Biochemist: The target is a penicillin-binding C-terminal domain-containing protein from unclassified Elusimicrobiota, possibly just one domain of it: MLKLANRKTAPKTAAKTKTTAVLTPDYVVLDYPKNLEPITARHYAVRVGSCDCVGMDLSIDDQPWQPCRWAVGYWWFDWNNFAPGTHQLVARMHKSNGDYVLSKRRRCKVV

The starting antibody Fv, numbered sequentially along each chain: VH: EVKLVESGGGLVKPGGSLKLSCAASGFTFSKFEMSWVRQSPEKRLEWVAEVDRDGDDQYYPDTVTGRFTISRDNAKNILYLEMSSLRSEDTAMYYCTREGNRGLSYRYFGYWGQGTLVTVSA VL: DILLTQSPASLSASVGETVTITCRASENIYKNLAWYQQKQGKSPQLLVYNANTLEEGVPSRFSGSGSDTQFSLKINTLQPEDFGTYYCQHRKNGIYTFGGGTKLEIK

The two are predicted to dock like this:
């Protein structure tokens, strides 16, 4: 894998918010890549943080949704074969009740 | 009921500036990306600006980059479009739009205001 | 940037007829296409999204189809309220693109 070792900046679970779990809203966020992060490697481990959920998908450049895998307290997508330039990523969280929650759009730059 | 009401349109000379506003109600404003879409007198539709939910990121087509600035005030539920260096080809009906429908989809304009007319003429 | 080409540019039809309008994308856009209806003097309204999903409240006489580069909007049994202009739309990498429109007029 990819760049996981360089991105150990979220040692706590995605379920931890700025306050205690009381009244924690549903959330999904692209932890990595960071906004406008330059990506120089040939492979990148996208990391998605979220509250408890039943599934996670990723869309890159508005392409069809692809599933993420759960591991080590986070959702991951092994991204490769990316073209140079700016890319946009959106995660889609699946809730147990069948609803979806979308992350903010994340931009990154492949150099 | 989602409601988007544009204002601030009018007649302006080439090279001039104008600031449009869009008052939003009927939904949690800060949960949605917002855009401006304009329609020329020839009825062509053109997207001209988008701002993310918290106002941190803005997107523009090349036709307006450097001249238009989108912003939002999530405390007041207002979307803005500041236009400068206006040209005759900027003459259009300007629509405030919310991305998505009922919060499920993105990439589509689920709700539109009635528009505000901008005329750029000598 | 993706180019969307609508055809025909205008179309005349009678109430009760069935019409089909098309939208062609310059590259593969999968099912990432929306259709909008604009009646005279009104703002556009979302009609179809994801190529074939009707927006809530849209009559079942409307249907979208297609994928990749070729898309169609079909209107069965035209009603007087269906006349107006129809636009297709796509987004890629944060850039939204509209087709040039198809004006549907009463014959």
């Amino acid at each position: 894998m990819l760049k996981l070792a360089n991105r150990k900046t979220a040692p706590k679970t995605a379920a931890k918010t700025k306050t205690t779990a009381v009244l924690t809203p549903d959330y999904v966020v692209l932890d990595y890549p960071k906004n406008l992060e330059p990506i120089t490697a040939r492979h990148y481990a996208v990391r998605v943080g979220s509250c408890d959920c039943v599934g996670m998908d990723l869309s890159i450049d508005d392409q069809p949704w692809q599933p993420c895998r759960w591991a080590v307290g986070y959702w991951w997508f092994d991204w490769n074969n990316f073209a140079p330039g700016t890319h946009q990523l959106v995660a889609r969280m699946h809730k147990s009740n069948g609803d979806y929650v979308l992350s903010k759009r994340r931009r990154c730059k492949v150099v | 009921e989602v409601k988007l009401v544009e204002s601030g349109g009018g007649l302006v000379k080439p090279g001039g500036s104008l600031k449009l506003s869009c008052a939003a109600s009927g939904f949690t404003f800060s949960k949605f990306e917002m855009s401006w879409v304009r329609q020329s007198p020839e009825k062509r539709l053109e997207w001209v600006a988008e701002v993310d939910r918290d106002g941190d990121d803005q997107y523009y087509p090349d036709t307006v980059t450097g001249r238009f600035t989108i912003s939002r005030d999530n405390a007041k539920n207002i979307l803005y479009l500041e236009m400068s260096s206006l040209r005759s080809e900027d003459t259009a009906m300007y629509y405030c739009t919310r991305e998505g429908n009922r919060g499920l989809s993105y990439r589509y304009f689920g709700y539109w205001g009635q528009g505000t007319l901008v005329t750029v003429s000598a | 940037d993706i180019l969307l080409t609508q055809s025909p540019a205008s179309l005349s039809a009678s109430v009760g007829e069935t019409v089909t309008i098309t939208c062609r994308a310059s590259e593969n856009i999968y099912k990432n296409l929306a259709w909008y209806q604009q009646k005279q003097g009104k703002s556009p309204q979302l009609l179809v999204y994801n190529a074939n999903t009707l927006e809530e409240g849209v009559p079942s006489r409307f249907s979208g189809s297609g994928s990749d580069t070729q898309f169609s909007l079909k209107i069965n049994t035209l009603q007087p309220e269906d006349f107006g202009t129809y636009y297709c739309q796509h987004r890629k990498n944060g850039i939204y693109t509209f087709g040039g429109g198809t004006k549907l007029e009463i014959k």

Structural biologist: All structures and binding effects here are computed, not measured, and may be mistaken.

Biochemist: Round one is VH Arg53Glu, in CDR-H2. What does the arginine do?

Structural biologist: It hydrogen-bonds to the backbone of target Leu102. The variant outperforms the start in silico and becomes the running best. Glu53 only grazes target Lys104, while VH Arg102 gains contact with target Leu102. An acid probably suits the lysine's neighbourhood better than another positive charge.

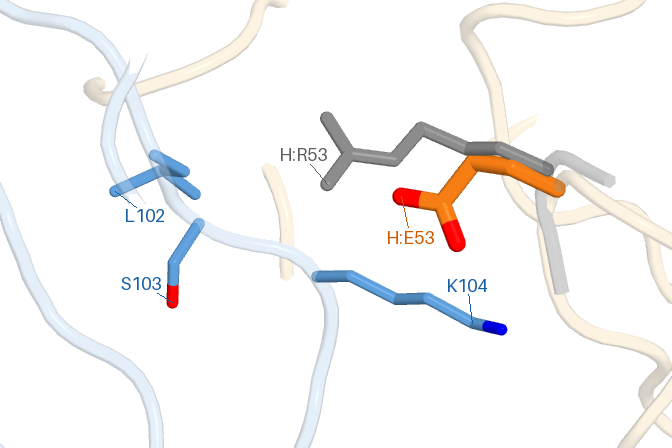
VH Arg53Glu beside target Leu102, Ser103 and Lys104, with the old side chain gray, the new one orange and target residues blue. Each close-up shows one of several predicted models, with close polar atoms joined by dashes; only those that persist from model to model count as bonds in the text.

Biochemist: What about VL Tyr30His, in CDR-L1?

Structural biologist: The tyrosine rests against target Gln63 and Pro64. With histidine, the design is expected to be a much weaker binder, and it has no reliable placement. Aromatic rings stack well on proline, and the smaller, more polar ring may do so poorly.

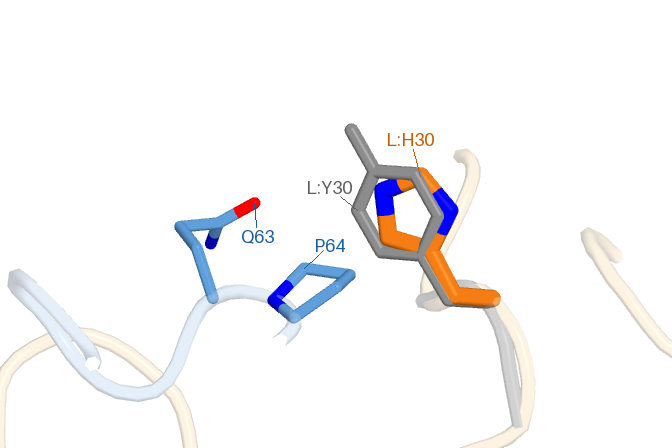
VL Tyr30His, laid onto the earlier pose, with target Gln63 and Pro64.

Biochemist: And VL Asn93Ser, in CDR-L3?

Structural biologist: Asn93 lies against target Asp61, and its backbone hydrogen-bonds to target Asp61, Asp62 and Gln88. Serine underperforms badly in silico, leaving the pose uncertain. It could make the same backbone bonds, so I suspect the asparagine side chain holds the loop in position.

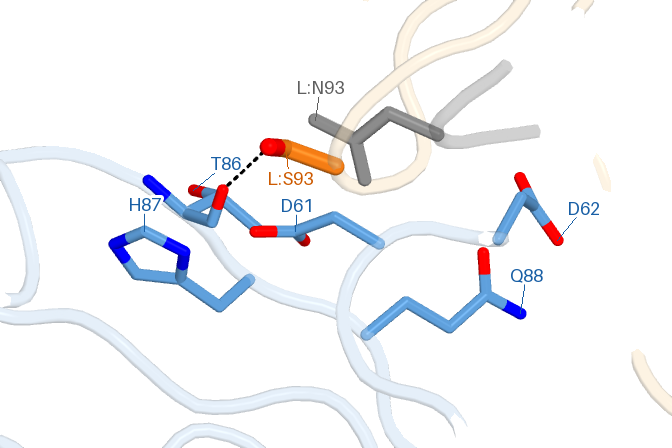
VL Asn93Ser with target Asp61, Asp62, Thr86, His87 and Gln88.

Biochemist: Round four combines VH Asp52Tyr/Tyr59Phe/Gly103Ala. Where do those sit?

Structural biologist: In CDR-H2, Asp52 forms a salt bridge with target Lys104, and Tyr59 lies against target Arg105 and Arg107. Gly103, in CDR-H3, skims target Arg92, Tyr100 and Leu102. The combination is expected to be a far weaker binder, with no dependable pose. Tyrosine might crowd the lysine, but the substitutions can't be separated.

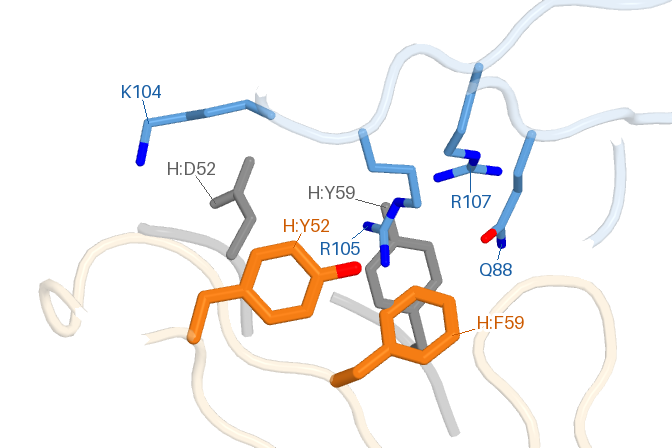
VH Tyr59Phe and Asp52Tyr with target Gln88, Lys104, Arg105 and Arg107.

Biochemist: What does VH Asp52Ser do alone?

Structural biologist: It removes that bridge to target Lys104, and the design performs about the same in silico, so the running best stays. Serine hardly reaches the lysine, and VL Asn93 loses its backbone bond to target Gln88. Neighbouring VH Asp54 and Asp56 also pair with the lysine, which may make Asp52 dispensable.

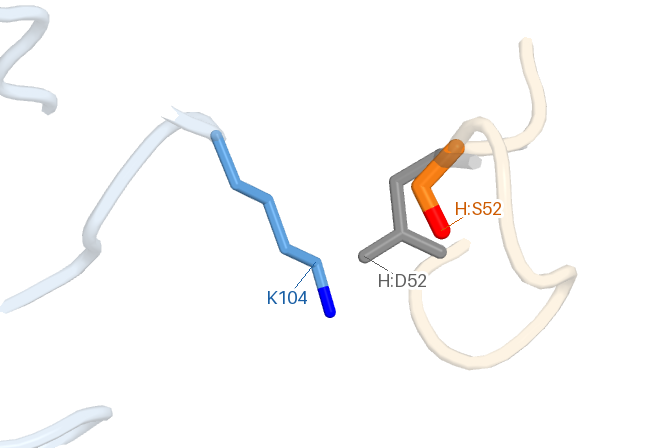
VH Asp52Ser with target Lys104.

Biochemist: Next is VH Tyr59Val/Arg107Lys with VL Gly94Ile.

Structural biologist: VH Tyr59 covers target Arg105 and Arg107. VH Arg107, in CDR-H3, touches target Asp62 and hydrogen-bonds to its backbone. VL Gly94, in CDR-L3, bonds through its own backbone to target Asp62 and Gln88. This set underperforms severely in silico and cannot be placed with confidence. Branched isoleucine could distort a loop built around glycine, though the other substitutions may contribute.

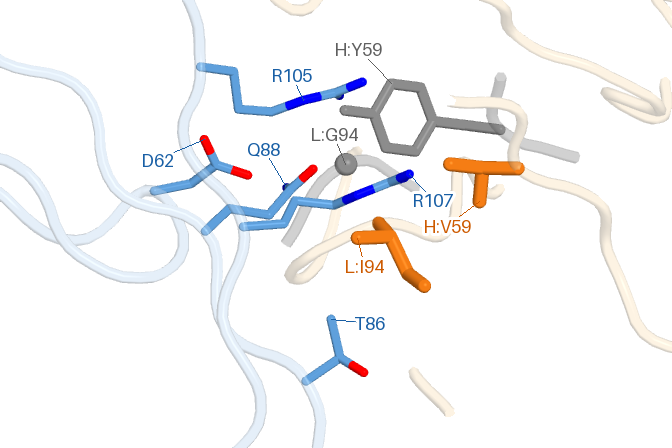
VL Gly94Ile and VH Tyr59Val with target Asp62, Thr86, Gln88, Arg105 and Arg107.

Biochemist: How about VH Glu33Trp/Asp56Ser/Gly103Tyr?

Structural biologist: Glu33, in CDR-H1, bridges to target Arg105, Asp56 bridges to target Lys104, and Gly103 has only glancing contacts. The result is expected to be a stronger binder and becomes the running best. Trp33 lies against target Leu102, Ser56 hydrogen-bonds to target Lys104, and Tyr103 meets target Val101.

CDR-H3 also trades contacts. VH Arg102 gains backbone bonding with target Leu102, and VH Ser105 meets target Tyr100. VH Tyr106 leaves target Trp65 and Leu102, and VH Arg107 loses its bond to target Asp62. Covering the hydrophobic strand plausibly repays the lost salt bridges, but no single substitution can take the credit.

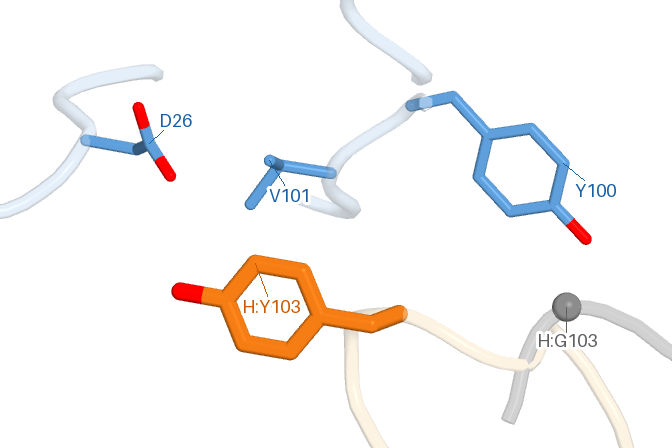
VH Gly103Tyr, with the old binder laid onto the new pose, beside target Asp26, Tyr100 and Val101.

Biochemist: Round eight is VH Tyr59Asp.

Structural biologist: That replaces the ring lying against target Arg105 and Arg107. The aspartate version outperforms the running best in silico and takes its place. Asp59 forms salt bridges with both arginines and hydrogen-bonds to target Gln88, while the VH Gln58 backbone gains a bond to target Arg107. This basic patch seems to prefer a complementary charge to an aromatic surface.

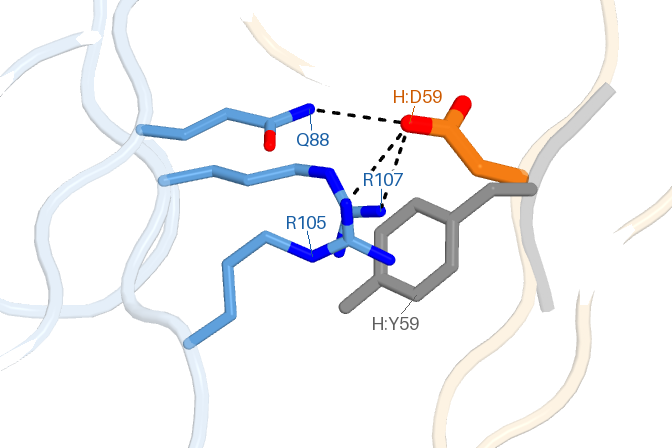
VH Tyr59Asp with target Gln88, Arg105 and Arg107.

Biochemist: What happens with VH Asp59Tyr/Arg102Ile/Tyr103Glu?

Structural biologist: Asp59 holds those arginines. Arg102 and Tyr103 both touch target Val101, with Arg102 bonded to the target Leu102 backbone and Tyr103 to target Asp26. Together they underperform by a wide margin in silico, and no convincing pose emerges. Earlier designs tolerate Tyr59, so the CDR-H3 substitutions probably contribute, perhaps because Glu103 repels target Asp26.

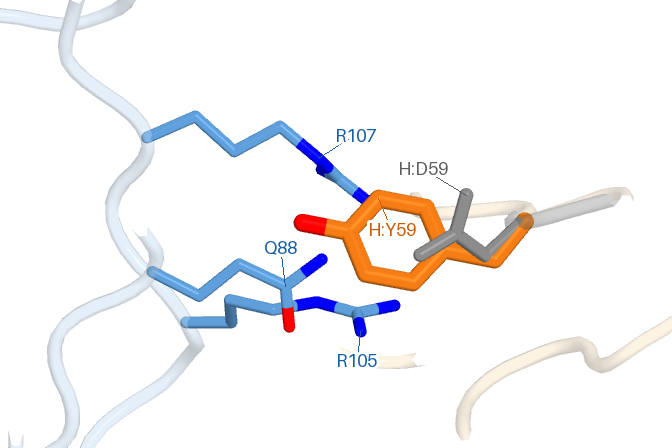
VH Asp59Tyr, laid onto the earlier pose, with target Gln88, Arg105 and Arg107.

Biochemist: And VH Ser56Asp, restoring the starting residue?

Structural biologist: The serine hydrogen-bonds to target Lys104. The variant is expected to be a comparable binder, and Ser56 stays. Asp56 now only brushes the lysine, which may already have enough acidic partners. That hints that round seven's gain comes mainly from its aromatic substitutions.

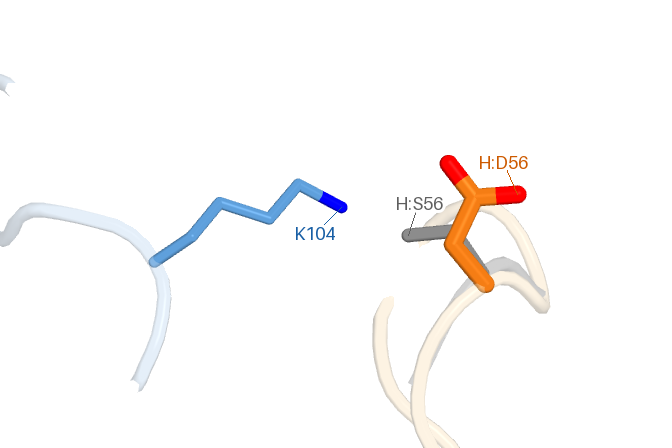
VH Ser56Asp with target Lys104.

Biochemist: Round eleven is VH Asp52Glu/Asp59Arg/Arg102Lys.

Structural biologist: Asp52 pairs with target Lys104, Asp59 with target Arg105 and Arg107, and Arg102 lies along target Val101 and Leu102. A much weaker binder is expected, and its position is unresolved. Two substitutions conserve charge, whereas Arg59 would face two target arginines. Repulsion there is my leading suspect, though it isn't tested alone.

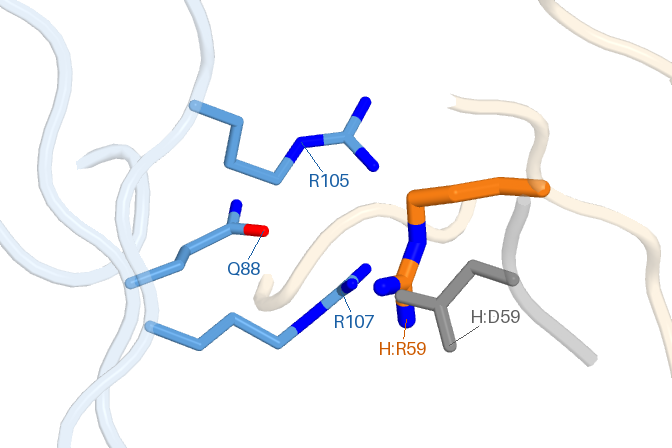
VH Asp59Arg with target Gln88, Arg105 and Arg107.

Biochemist: What about VH Asp52Gly/Asn101Gln with VL Arg91Phe?

Structural biologist: VH Asp52 bridges to target Lys104, and VH Asn101, in CDR-H3, just reaches target Leu102. VL Arg91, in CDR-L3, bridges to target Asp62 but sits near the like-charged target Arg105. In silico, the variant underperforms heavily, with no trustworthy pose. Since serine is tolerated at VH 52, losing that acid is unlikely to explain it. Leaving target Asp62 without its charged partner might, as might a more flexible CDR-H2.

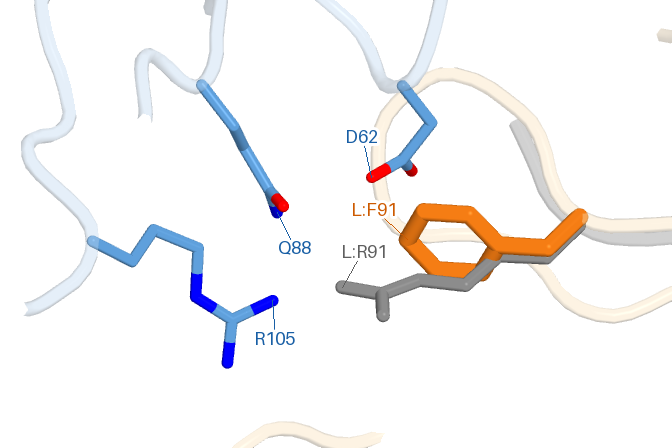
VL Arg91Phe, laid onto the earlier pose, with target Asp62, Gln88 and Arg105.

Biochemist: How does VH Asp54Leu fare?

Structural biologist: Asp54 is another salt-bridge partner of target Lys104. Leucine is expected to make this a weaker binder. It scarcely contacts the lysine, and VH Glu50 loses its bridge to target Arg105. The acids around the lysine appear unequal in importance, or a hydrophobic replacement may unsettle the loop.

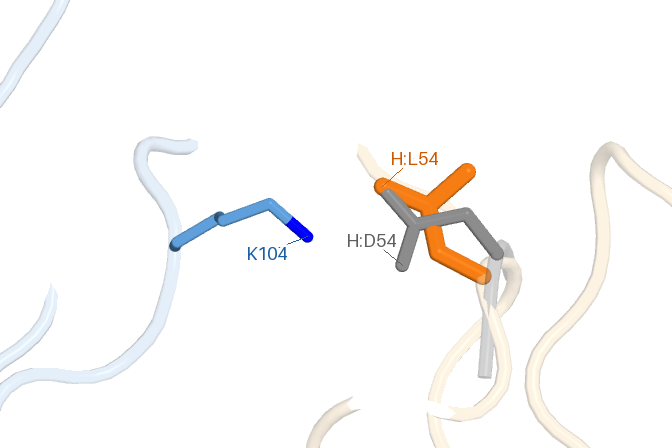
VH Asp54Leu with target Lys104.

Biochemist: And VH Arg102Glu alone?

Structural biologist: The arginine lies against target Val101 and hydrogen-bonds with the target Leu102 backbone. The charge reversal underperforms in silico. Glu102 finds no lasting contact, and the pose shifts. VH Trp33 moves from target Leu102 to Arg105, and VH Tyr106 returns to target Trp65 and Leu102. VH Glu53 loses a bridge to target Lys104, and VH Tyr103 its bond to target Asp26. Arginine apparently helps keep CDR-H3 aligned on the strand.

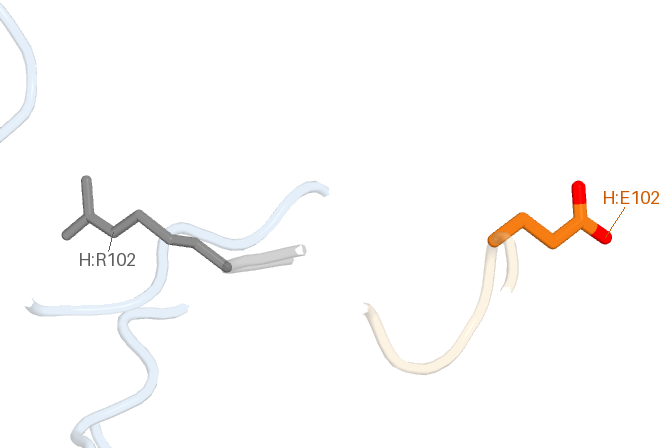
VH Arg102Glu, with the old binder laid onto the new pose and no target residue near enough to draw.

Biochemist: Then comes VH Gln58Lys/Arg102Glu with VL Asn93Leu.

Structural biologist: The VH Gln58 backbone bonds to target Arg107, and VH Arg102 holds the strand. VL Asn93 has its bonds to target Asp61 and Asp62, and now also bonds to the backbones of target Thr86 and Gln88. This design is expected to be a far weaker binder, without a credible pose. Glu102 alone costs less, so the others probably add damage. Leucine lacks asparagine's hydrogen-bonding amide, and Lys58 brings positive charge near target Arg107.

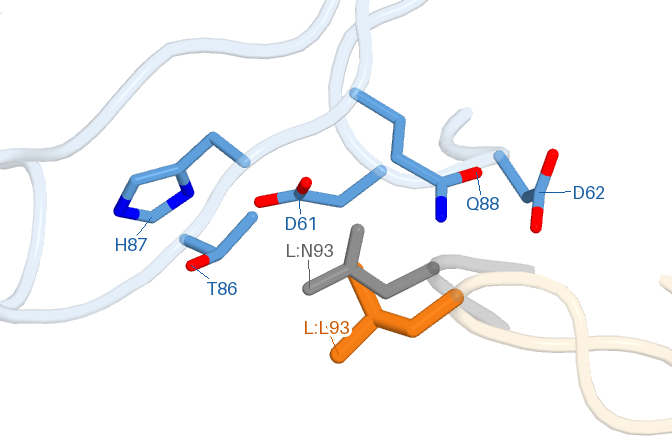
VL Asn93Leu with target Asp61, Asp62, Thr86, His87 and Gln88.

Biochemist: Which design is best overall?

Structural biologist: The one from round eight, carrying VH Glu33Trp/Arg53Glu/Asp56Ser/Tyr59Asp/Gly103Tyr and an unchanged VL. It is expected to be a much stronger binder than the start, although its predicted interface is only moderately confident.

Its sequence: VH: EVKLVESGGGLVKPGGSLKLSCAASGFTFSKFWMSWVRQSPEKRLEWVAEVDEDGSDQDYPDTVTGRFTISRDNAKNILYLEMSSLRSEDTAMYYCTREGNRYLSYRYFGYWGQGTLVTVSA VL: DILLTQSPASLSASVGETVTITCRASENIYKNLAWYQQKQGKSPQLLVYNANTLEEGVPSRFSGSGSDTQFSLKINTLQPEDFGTYYCQHRKNGIYTFGGGTKLEIK

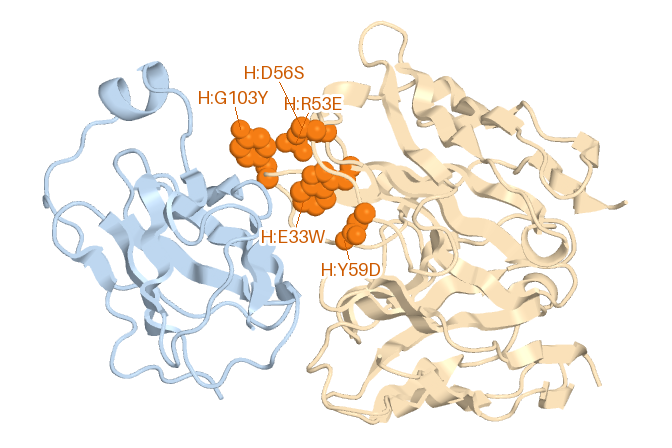
The final complex, with the target pale blue, the binder pale orange and side chains that differ from the start as orange spheres.

Biochemist: So what does this target want from a binder?

Structural biologist: The predictions favor an acidic CDR-H2 facing the target's basic patch. VH Glu53 and Asp54 pair with target Lys104, VH Glu50 with target Arg105, and VH Asp57 and Asp59 with target Arg105 and Arg107. Either serine or aspartate serves at VH 52 or 56, each tested separately.

Along the target strand from Tyr100 to Leu102, they favor VH Arg102 together with the aromatic Trp33 and Tyr103, although those rings are only introduced jointly. On the light chain, they favor keeping VL Tyr30 against target Pro64 and VL Asn93 bonded around target Asp61, Asp62 and Gln88. VL Arg91 and Gly94 also look worth keeping, on evidence from combinations only.

They argue against positive charge in CDR-H2 near the basic patch, leucine at VH 54, glutamate at VH 102, and even modest swaps such as histidine at VL 30 or serine at VL 93.